# Substitutions in a nanobody directed at a bacterial SCP orthologue domain

The target was a bacterial SCP orthologue domain-containing protein from Actinomycetes.

Target sequence: MPPRRRIPPEEGRAAVRDWEEHGESLDRSTLATAVRYALEELATRHPGRSVEVRVPPFGAAQAIEGPRHTRGTPPNVVETDAQTWLALVTGRVAWTDAQASGQVRDSGIRADLGGCLPLR

Starting nanobody, numbered sequentially along the chain: QVQLVESGGALVQPGGSLRLSCAASGFTFSYYVDSWYRQAPGKEREWVAAISSGFGITSYEDSVKGRFTISRDDARNTVYLQMNSLKPEDTAVYYCAREEFENFDEETYWGQGTQVTVSS

Co-folded model of the target and the binder:
Amino acid sequence: MPPRRRIPPEEGRAAVRDWEEHGESLDRSTLATAVRYALEELATRHPGRSVEVRVPPFGAAQAIEGPRHTRGTPPNVVETDAQTWLALVTGRVAWTDAQASGQVRDSGIRADLGGCLPLR
Amino acid sequence: QVQLVESGGALVQPGGSLRLSCAASGFTFSYYVDSWYRQAPGKEREWVAAISSGFGITSYEDSVKGRFTISRDDARNTVYLQMNSLKPEDTAVYYCAREEFENFDEETYWGQGTQVTVSS
């Protein structure tokens, strides 16, 4: 069963295009839609519960096949801001560059999105 | 029973400073985003600032950047909003909110609000 979707794909794609045109000047509502749509796309294309991807304040999702997080152990976590998240999913910034620059915070052995990004 | 309780609202002169507190209790979820919102008379509630429970990623509404700082004291389970260089347009009821995320689902919990008034 695919993950639940809250954002119609056409609406989500339009919001991402709006971000590509306007960047940091994009209004908050459209930015939130783009961020959440990209999280839904990640979970759809790479279903699983091995990594939690967090993009505060707008959302979080579990994705990527692998061992599930066991209660009482640290999760595999990726956390980043909205601009970095959208830059990663659209291919404007490479995963390894975002890690090296500190734009992405991660914890856990499997907290690696390099094989899943960009989401083209 | 989950609860958010704001305190620290007061009457201050323009240019003054004030620190708001939001004490959280009864929550058990491990990842959340704490936010401050405000609502001026006759206006819709607007987002002001947020901080994640994870790596503490902060974000701010443009009109408060450089003047307001959101922070967290995990030992006291309390979120703060330090407000400096206050202006009459900052007059509002300030609300603390906690957003909990689980696989695209979110629940938002609200405090009762605390009044901040900036006037001569």
């Amino acid at each position: 069963m695919p993950p639940r979707r809250r954002i119609p794909p056409e609406e989500g794609r339009a919001a991402v295009r709006d971000w590509e045109e306007h960047g940091e000047s994009l209004d908050r509502s459209t930015l939130a839609t783009a961020v959440r749509y990209a999280l839904e796309e990640l979970a759809t294309r790479h279903p699983g519960r091995s990594v939690e991807v967090r993009v505060p304040p707008f959302g979080a999702a579990q994705a990527i096949e692998g061992p599930r997080h066991t209660r009482g152990t640290p999760p595999n976590v990726v956390e980043t801001d909205a601009q970095t998240w959208l830059a990663l999913v659209t291919g404007r910034v490479a995963w390894t560059d975002a890690q090296a620059s500190g734009q992405v915070r991660d914890s856990g052995i499997r907290a690696d999105l390099g094989g899943c990004l960009p989401l083209r | 029973q989950v609860q958010l309780v704001e305190s620290g609202g007061a009457l201050v002169q323009p240019g003054g400073s004030l620190r708001l507190s939001c004490a959280a209790s009864g929550f058990t979820f491990s990842y959340y985003v704490d936010s401050w919102y405000r609502q001026a008379p006759g206006k819709e509630r607007e987002w002001v600032a947020a901080i994640s429970s994870g790596f503490g990623i902060t974000s701010y509404e443009d009109s408060v950047k450089g003047r307001f700082t959101i922070s967290r004291d995990d030992a006291r389970n309390t979120v703060y909003l330090q407000m400096n260089s206050l202006k009459p347009e900052d007059t509002a009821v300030y609300y603390c909110a906690r957003e909990e995320f689980e696989n695209f689902d979110e629940e938002t919990y609200w405090g009762q609000g605390t009044q901040v008034t900036v006037s001569s």

All structures and binding outcomes described here were computed predictions, not measurements.

## 1. D105N

The first candidate carried D105N in CDR3, where Asp105 formed a salt bridge with target Arg4. By the model's reckoning, it was about as good a binder as the starting design, which remained the baseline. Asn105 only grazed Arg4, suggesting that the salt bridge contributed little.

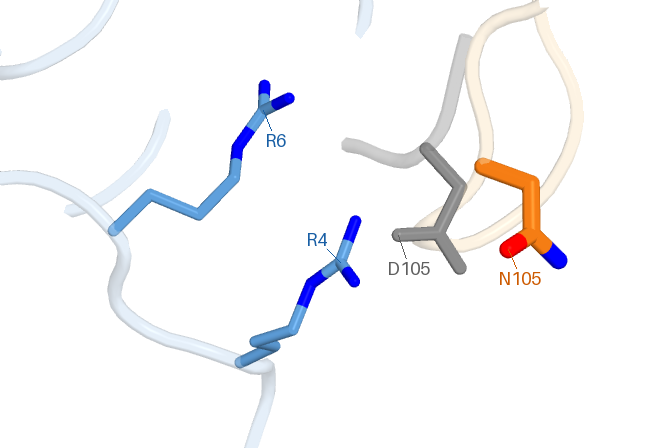
D105N beside target Arg4 and Arg6, with the old side chain in gray, the new one in orange and target residues in blue. Throughout, dashed lines are the polar contacts of just the one model drawn; a bond that most other predictions lack is treated as absent in the text.

## 2. F55Y

F55Y added a hydroxyl to Phe55 in CDR2, which packed against target Glu79, Arg105 and Asp106 and made a backbone hydrogen bond to Glu79. The variant was predicted to bind about as strongly and was not retained. Tyr55 kept these contacts except Asp106, while binder Tyr31 lost its hydrogen bond to Glu79. The shared aromatic ring probably supplied what mattered.

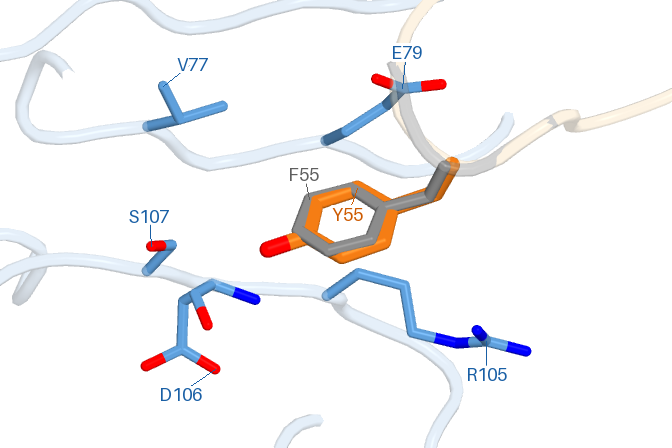
F55Y beside target Glu79, Arg105 and Asp106.

## 3. S59G

S59G removed the side chain of Ser59, a CDR2 residue that just brushed target Pro57. In its presence, modelled binding appeared greatly diminished, and the baseline stood. No reliable pose emerged. So slight a contact hardly explained the loss, although glycine may have loosened the backbone.

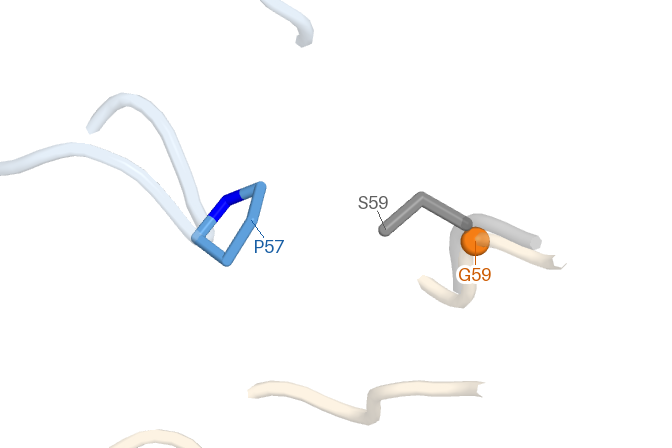
S59G beside target Pro57.

## 4. S59Y

S59Y placed a large ring at the same site near target Pro57. When it was introduced, predicted binding declined sharply, so serine stayed. The complex again could not be modelled with confidence. The position may need a small side chain without the flexibility of glycine.

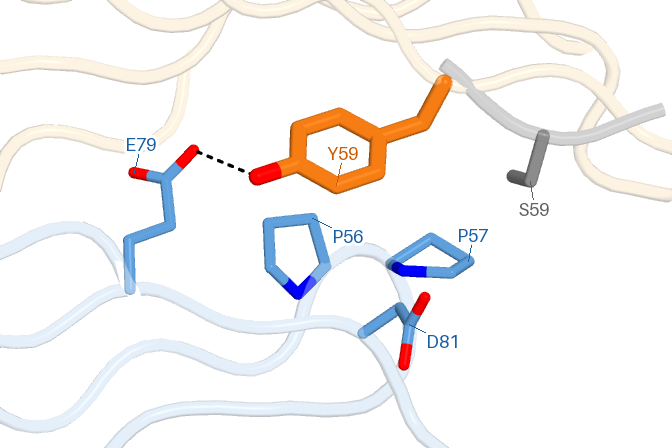
S59Y beside target Pro56, Pro57, Glu79 and Asp81.

## 5. Y31S

Y31S shortened Tyr31 in CDR1, which lay against target Arg54 and hydrogen-bonded to Glu79. Modelling suggested that the binder lost much of its affinity, and the candidate was discarded. Its placement on the target was uncertain. Serine retained a hydroxyl but presumably lacked the reach and packing surface of the ring.

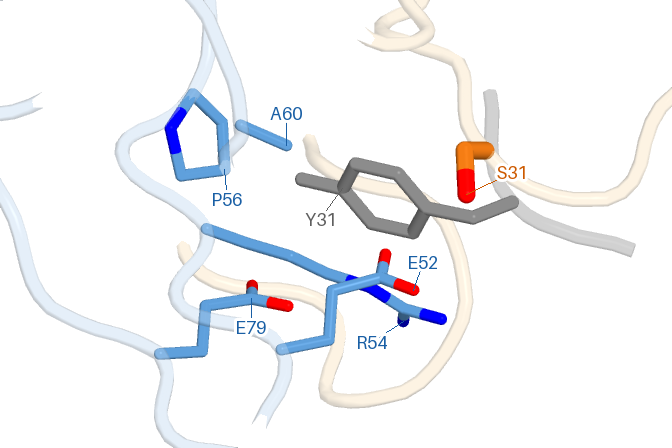
Y31S beside target Arg54 and Glu79.

## 6. Y31W

Y31W enlarged the ring that met target Arg54 and Glu79. By the model's reckoning, this variant was a stronger binder, and it became the baseline.

Trp31 preserved both interactions and added packing against target Pro56, Ala60 and Glu79. Elsewhere, binder Asn103 gained a hydrogen bond to the backbone of target Gln62, and binder Phe55 lost its backbone bond to Glu79. The indole probably covered more of this patch while still offering a hydrogen-bond donor.

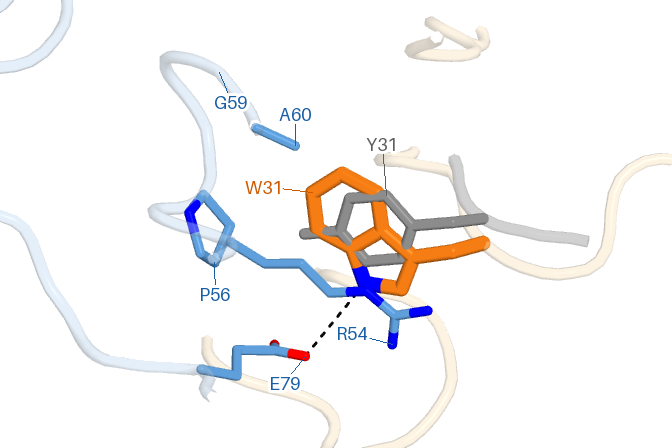
Y31W beside target Arg54, Pro56, Ala60 and Glu79.

## 7. E106Y

E106Y replaced Glu106 in CDR3, which had only marginal contact with target Arg6. The variant was expected to bind more strongly, and the substitution joined Y31W in the baseline.

Tyr106 rested against target Arg36, plausibly because an aromatic face pairs well with arginine's flat, charged end. Neighbouring contacts also shifted: binder Asn103 exchanged its bond to target Gln62 for packing against Pro3, and binder Phe104 lost its backbone bond to target Arg6 and its contact with Leu39.

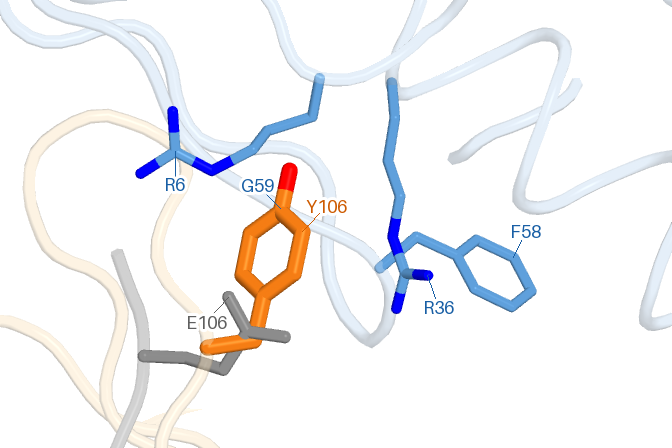
E106Y beside target Arg6 and Arg36.

## 8. S52G

S52G trimmed Ser52 in CDR2, which contacted target Pro56 and hydrogen-bonded to Glu79. In its presence, computed binding appeared essentially unaffected, and the baseline was unchanged. Gly52 scarcely reached Pro56, but binder Phe55 regained its backbone bond to Glu79 and binder Ile57 met target Asp81, perhaps in compensation.

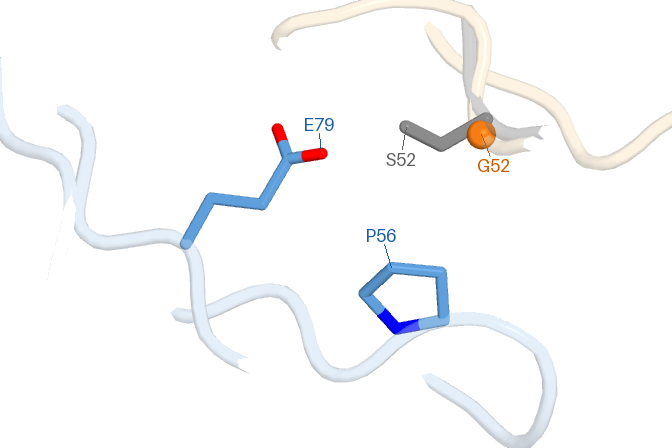
S52G beside target Pro56 and Glu79.

## 9. I57Y

I57Y put a ring in place of Ile57, a CDR2 residue seated against target Pro56 and Glu79. When it entered the baseline sequence, predicted binding fell steeply, so isoleucine was kept. Tyr57 touched Pro56 and target Asp81 but left Glu79, and binder Phe104 parted from target Ala61. A compact aliphatic side chain probably fitted better.

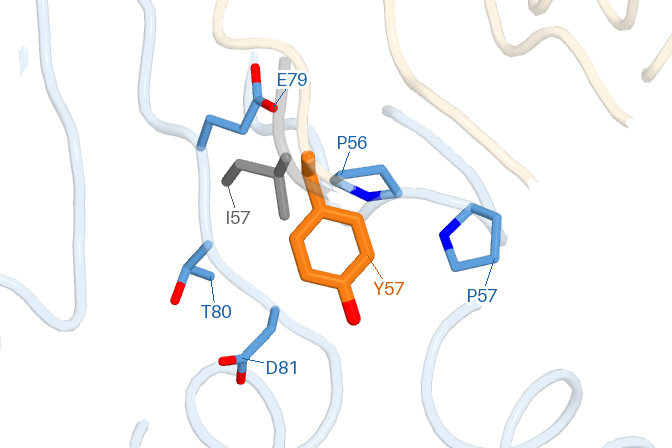
I57Y beside target Pro56, Glu79 and Asp81.

## 10. E99T

E99T removed the charge of Glu99 in CDR3, which in the baseline formed a salt bridge with target Arg36. Modelling suggested that the binder gained affinity, and the substitution was carried forward with Y31W/E106Y.

Thr99 had no persistent target contact, so its own interactions did not explain the gain. Removing the glutamate may have spared the cost of burying a charge, or freed Arg36 to engage binder Tyr106.

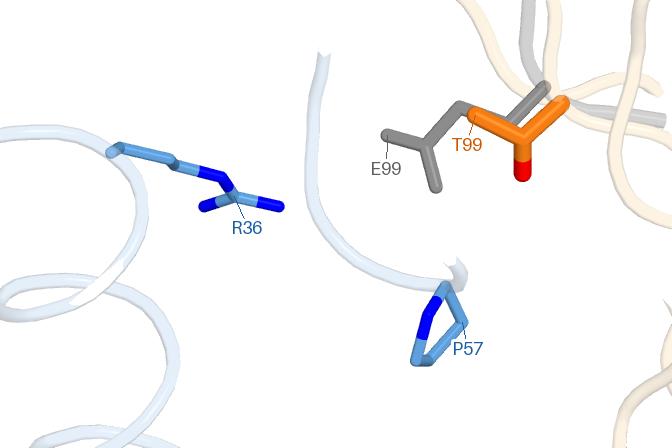
E99T beside target Arg36 and Pro57.

## 11. W31Y

W31Y restored the original CDR1 residue in place of Trp31, which covered target Arg54, Pro56, Ala60 and Glu79 and hydrogen-bonded to the last. By the model's reckoning, the revertant was a weaker binder, and it was set aside.

Tyr31 held only Arg54 and Ala60. Binder Phe55 recovered its backbone bond to Glu79 and binder Phe101 reached Ala60, but these gains apparently could not replace the broader indole.

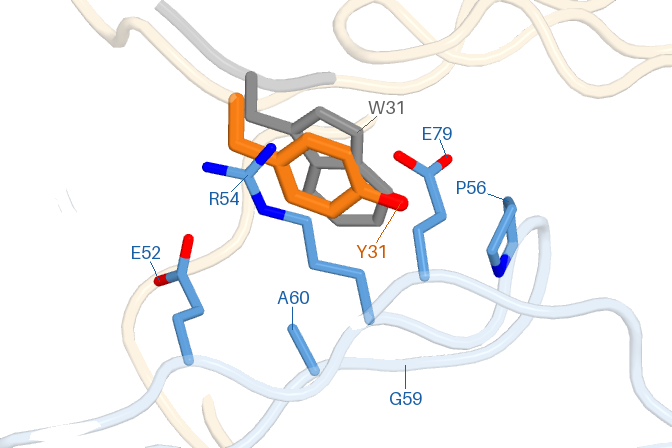
W31Y beside target Arg54, Pro56, Ala60 and Glu79.

## 12. W31Q

W31Q substituted a flexible amide for the same tryptophan, which spanned the target patch between Arg54 and Glu79. The variant was predicted to bind far less strongly and was dropped. It yielded no trustworthy pose. Glutamine, like serine, can donate a hydrogen bond, so the missing feature was probably aromatic surface.

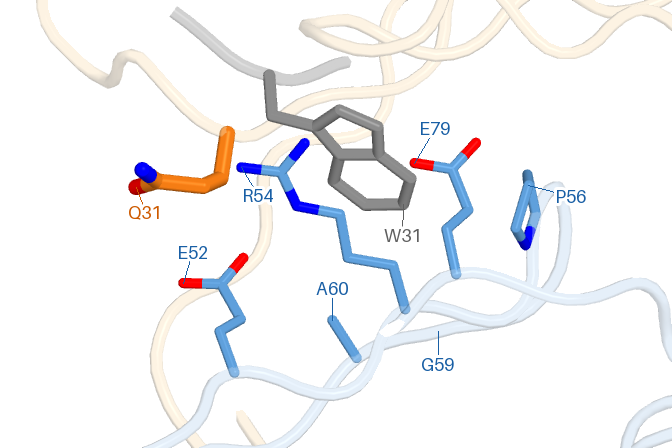
W31Q beside target Arg54, Pro56, Ala60 and Glu79.

## 13. F55D

F55D exchanged the CDR2 ring lying on target Glu79, Arg105 and Asp106 for a carboxylate. In its presence, modelled binding appeared severely diminished, and Phe55 was retained. The binder could not be confidently positioned. Lost ring packing and repulsion from the acidic target residues were both plausible causes.

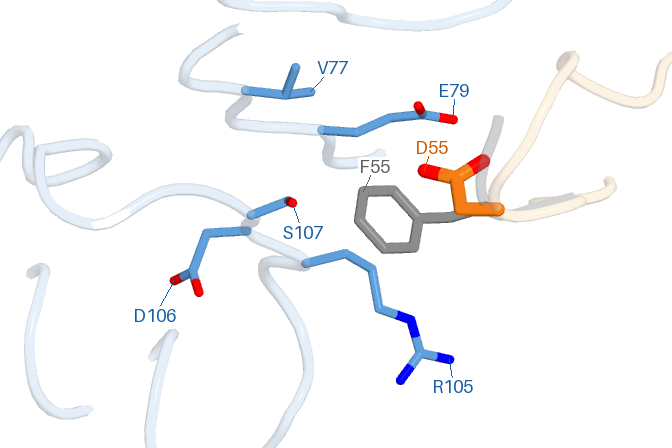
F55D, laid onto the earlier design's pose, beside target Glu79, Arg105 and Asp106.

## 14. I57R

I57R brought a positive charge to CDR2, where Ile57 now contacted target Pro56, Glu79 and Thr80. When it was introduced, predicted binding declined, and the baseline stood.

Arg57 packed against Pro56, Thr80 and target Asp81, forming a salt bridge with the aspartate, but both it and binder Trp31 lost their packing against Glu79. As with tyrosine, reaching Asp81 seemed a poor exchange for the fit of isoleucine.

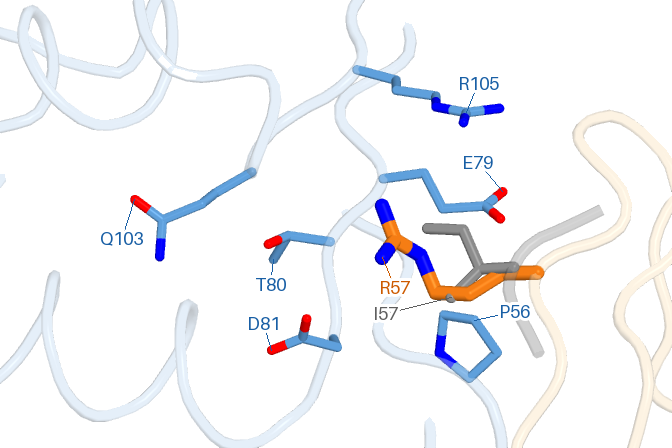
I57R beside target Pro56, Glu79, Thr80 and Asp81.

## 15. Y106S

Y106S removed the CDR3 ring that by now both packed against and hydrogen-bonded to target Arg36. Modelling suggested that the binder lost affinity, so tyrosine stayed.

Ser106 made no lasting contact. Binder Asn103 left target Pro3, and binder Phe104 lost target Arg4 and Arg5 while regaining Leu39. Tyr106 may therefore have both held Arg36 and positioned the surrounding loop.

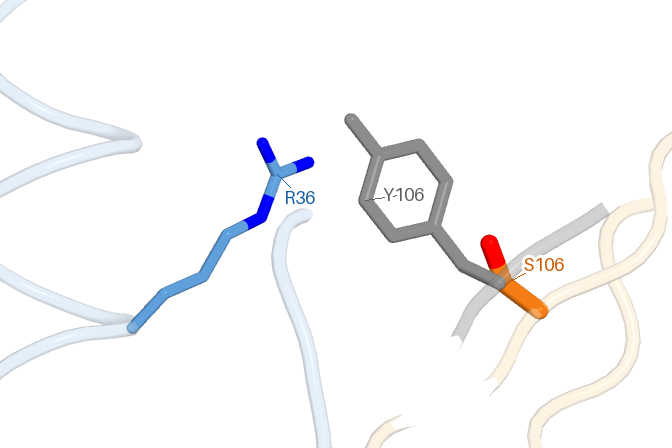
Y106S beside target Arg36.

## 16. F104N

F104N placed a small polar residue in CDR3, where Phe104 nestled among target Pro3, Arg4, Arg5, Glu40, Ala43 and Ala61. The variant was expected to bind much less strongly and was not adopted.

Asn104 merely skimmed target Arg4, Arg6, Ala60 and Ala61. Binder Asn103 lost target Pro3, although binder Asp105 gained a salt bridge with Arg4. The phenyl ring had probably anchored CDR3 between the target's N-terminal loop, a helix and a strand.

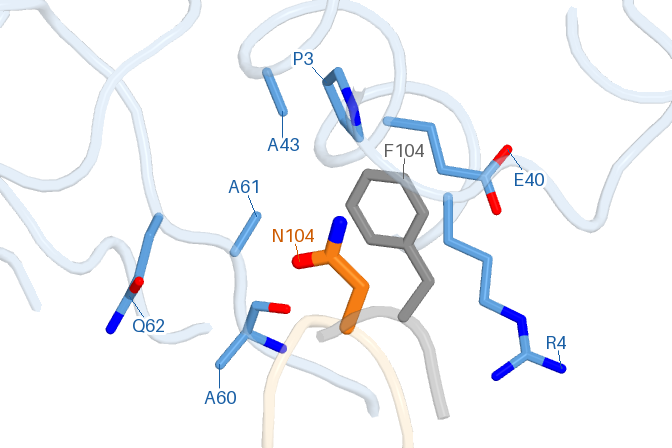
F104N beside target Pro3, Arg4, Glu40, Ala43 and Ala61.

## The final design and the target's preferences

The best design was Y31W/E99T/E106Y, which had a confidently modelled interface and was predicted to bind far better than the starting nanobody.

Final sequence: QVQLVESGGALVQPGGSLRLSCAASGFTFSWYVDSWYRQAPGKEREWVAAISSGFGITSYEDSVKGRFTISRDDARNTVYLQMNSLKPEDTAVYYCARTEFENFDYETYWGQGTQVTVSS

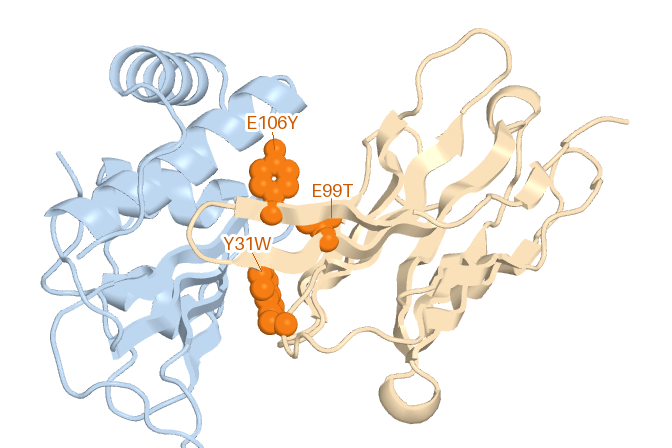
The final complex, with the target in pale blue, the binder in pale orange and the Y31W/E99T/E106Y side chains as orange spheres.

The predictions favored aromatic side chains in every CDR: tryptophan at 31 over target Arg54, Pro56, Ala60 and Glu79, phenylalanine or tyrosine at 55 against target Glu79 and Arg105, phenylalanine at 104 between the target's N-terminal loop and Ala43, and tyrosine at 106 on target Arg36. They also preferred compact isoleucine at binder position 57, serine at 59, and threonine over glutamate at 99. Binder Val33, Trp47, Ala50, Phe101 and Asn103 contributed packing but were never varied.

The predictions disfavored replacing those rings with smaller polar or acidic residues, enlarging positions 57 or 59, and placing glycine at 59. Individual polar contacts seemed less valuable than fit: those at 52 and 105 were dispensable, the salt bridge at 99 was better lost, and a new one at 57 did not offset the accompanying changes.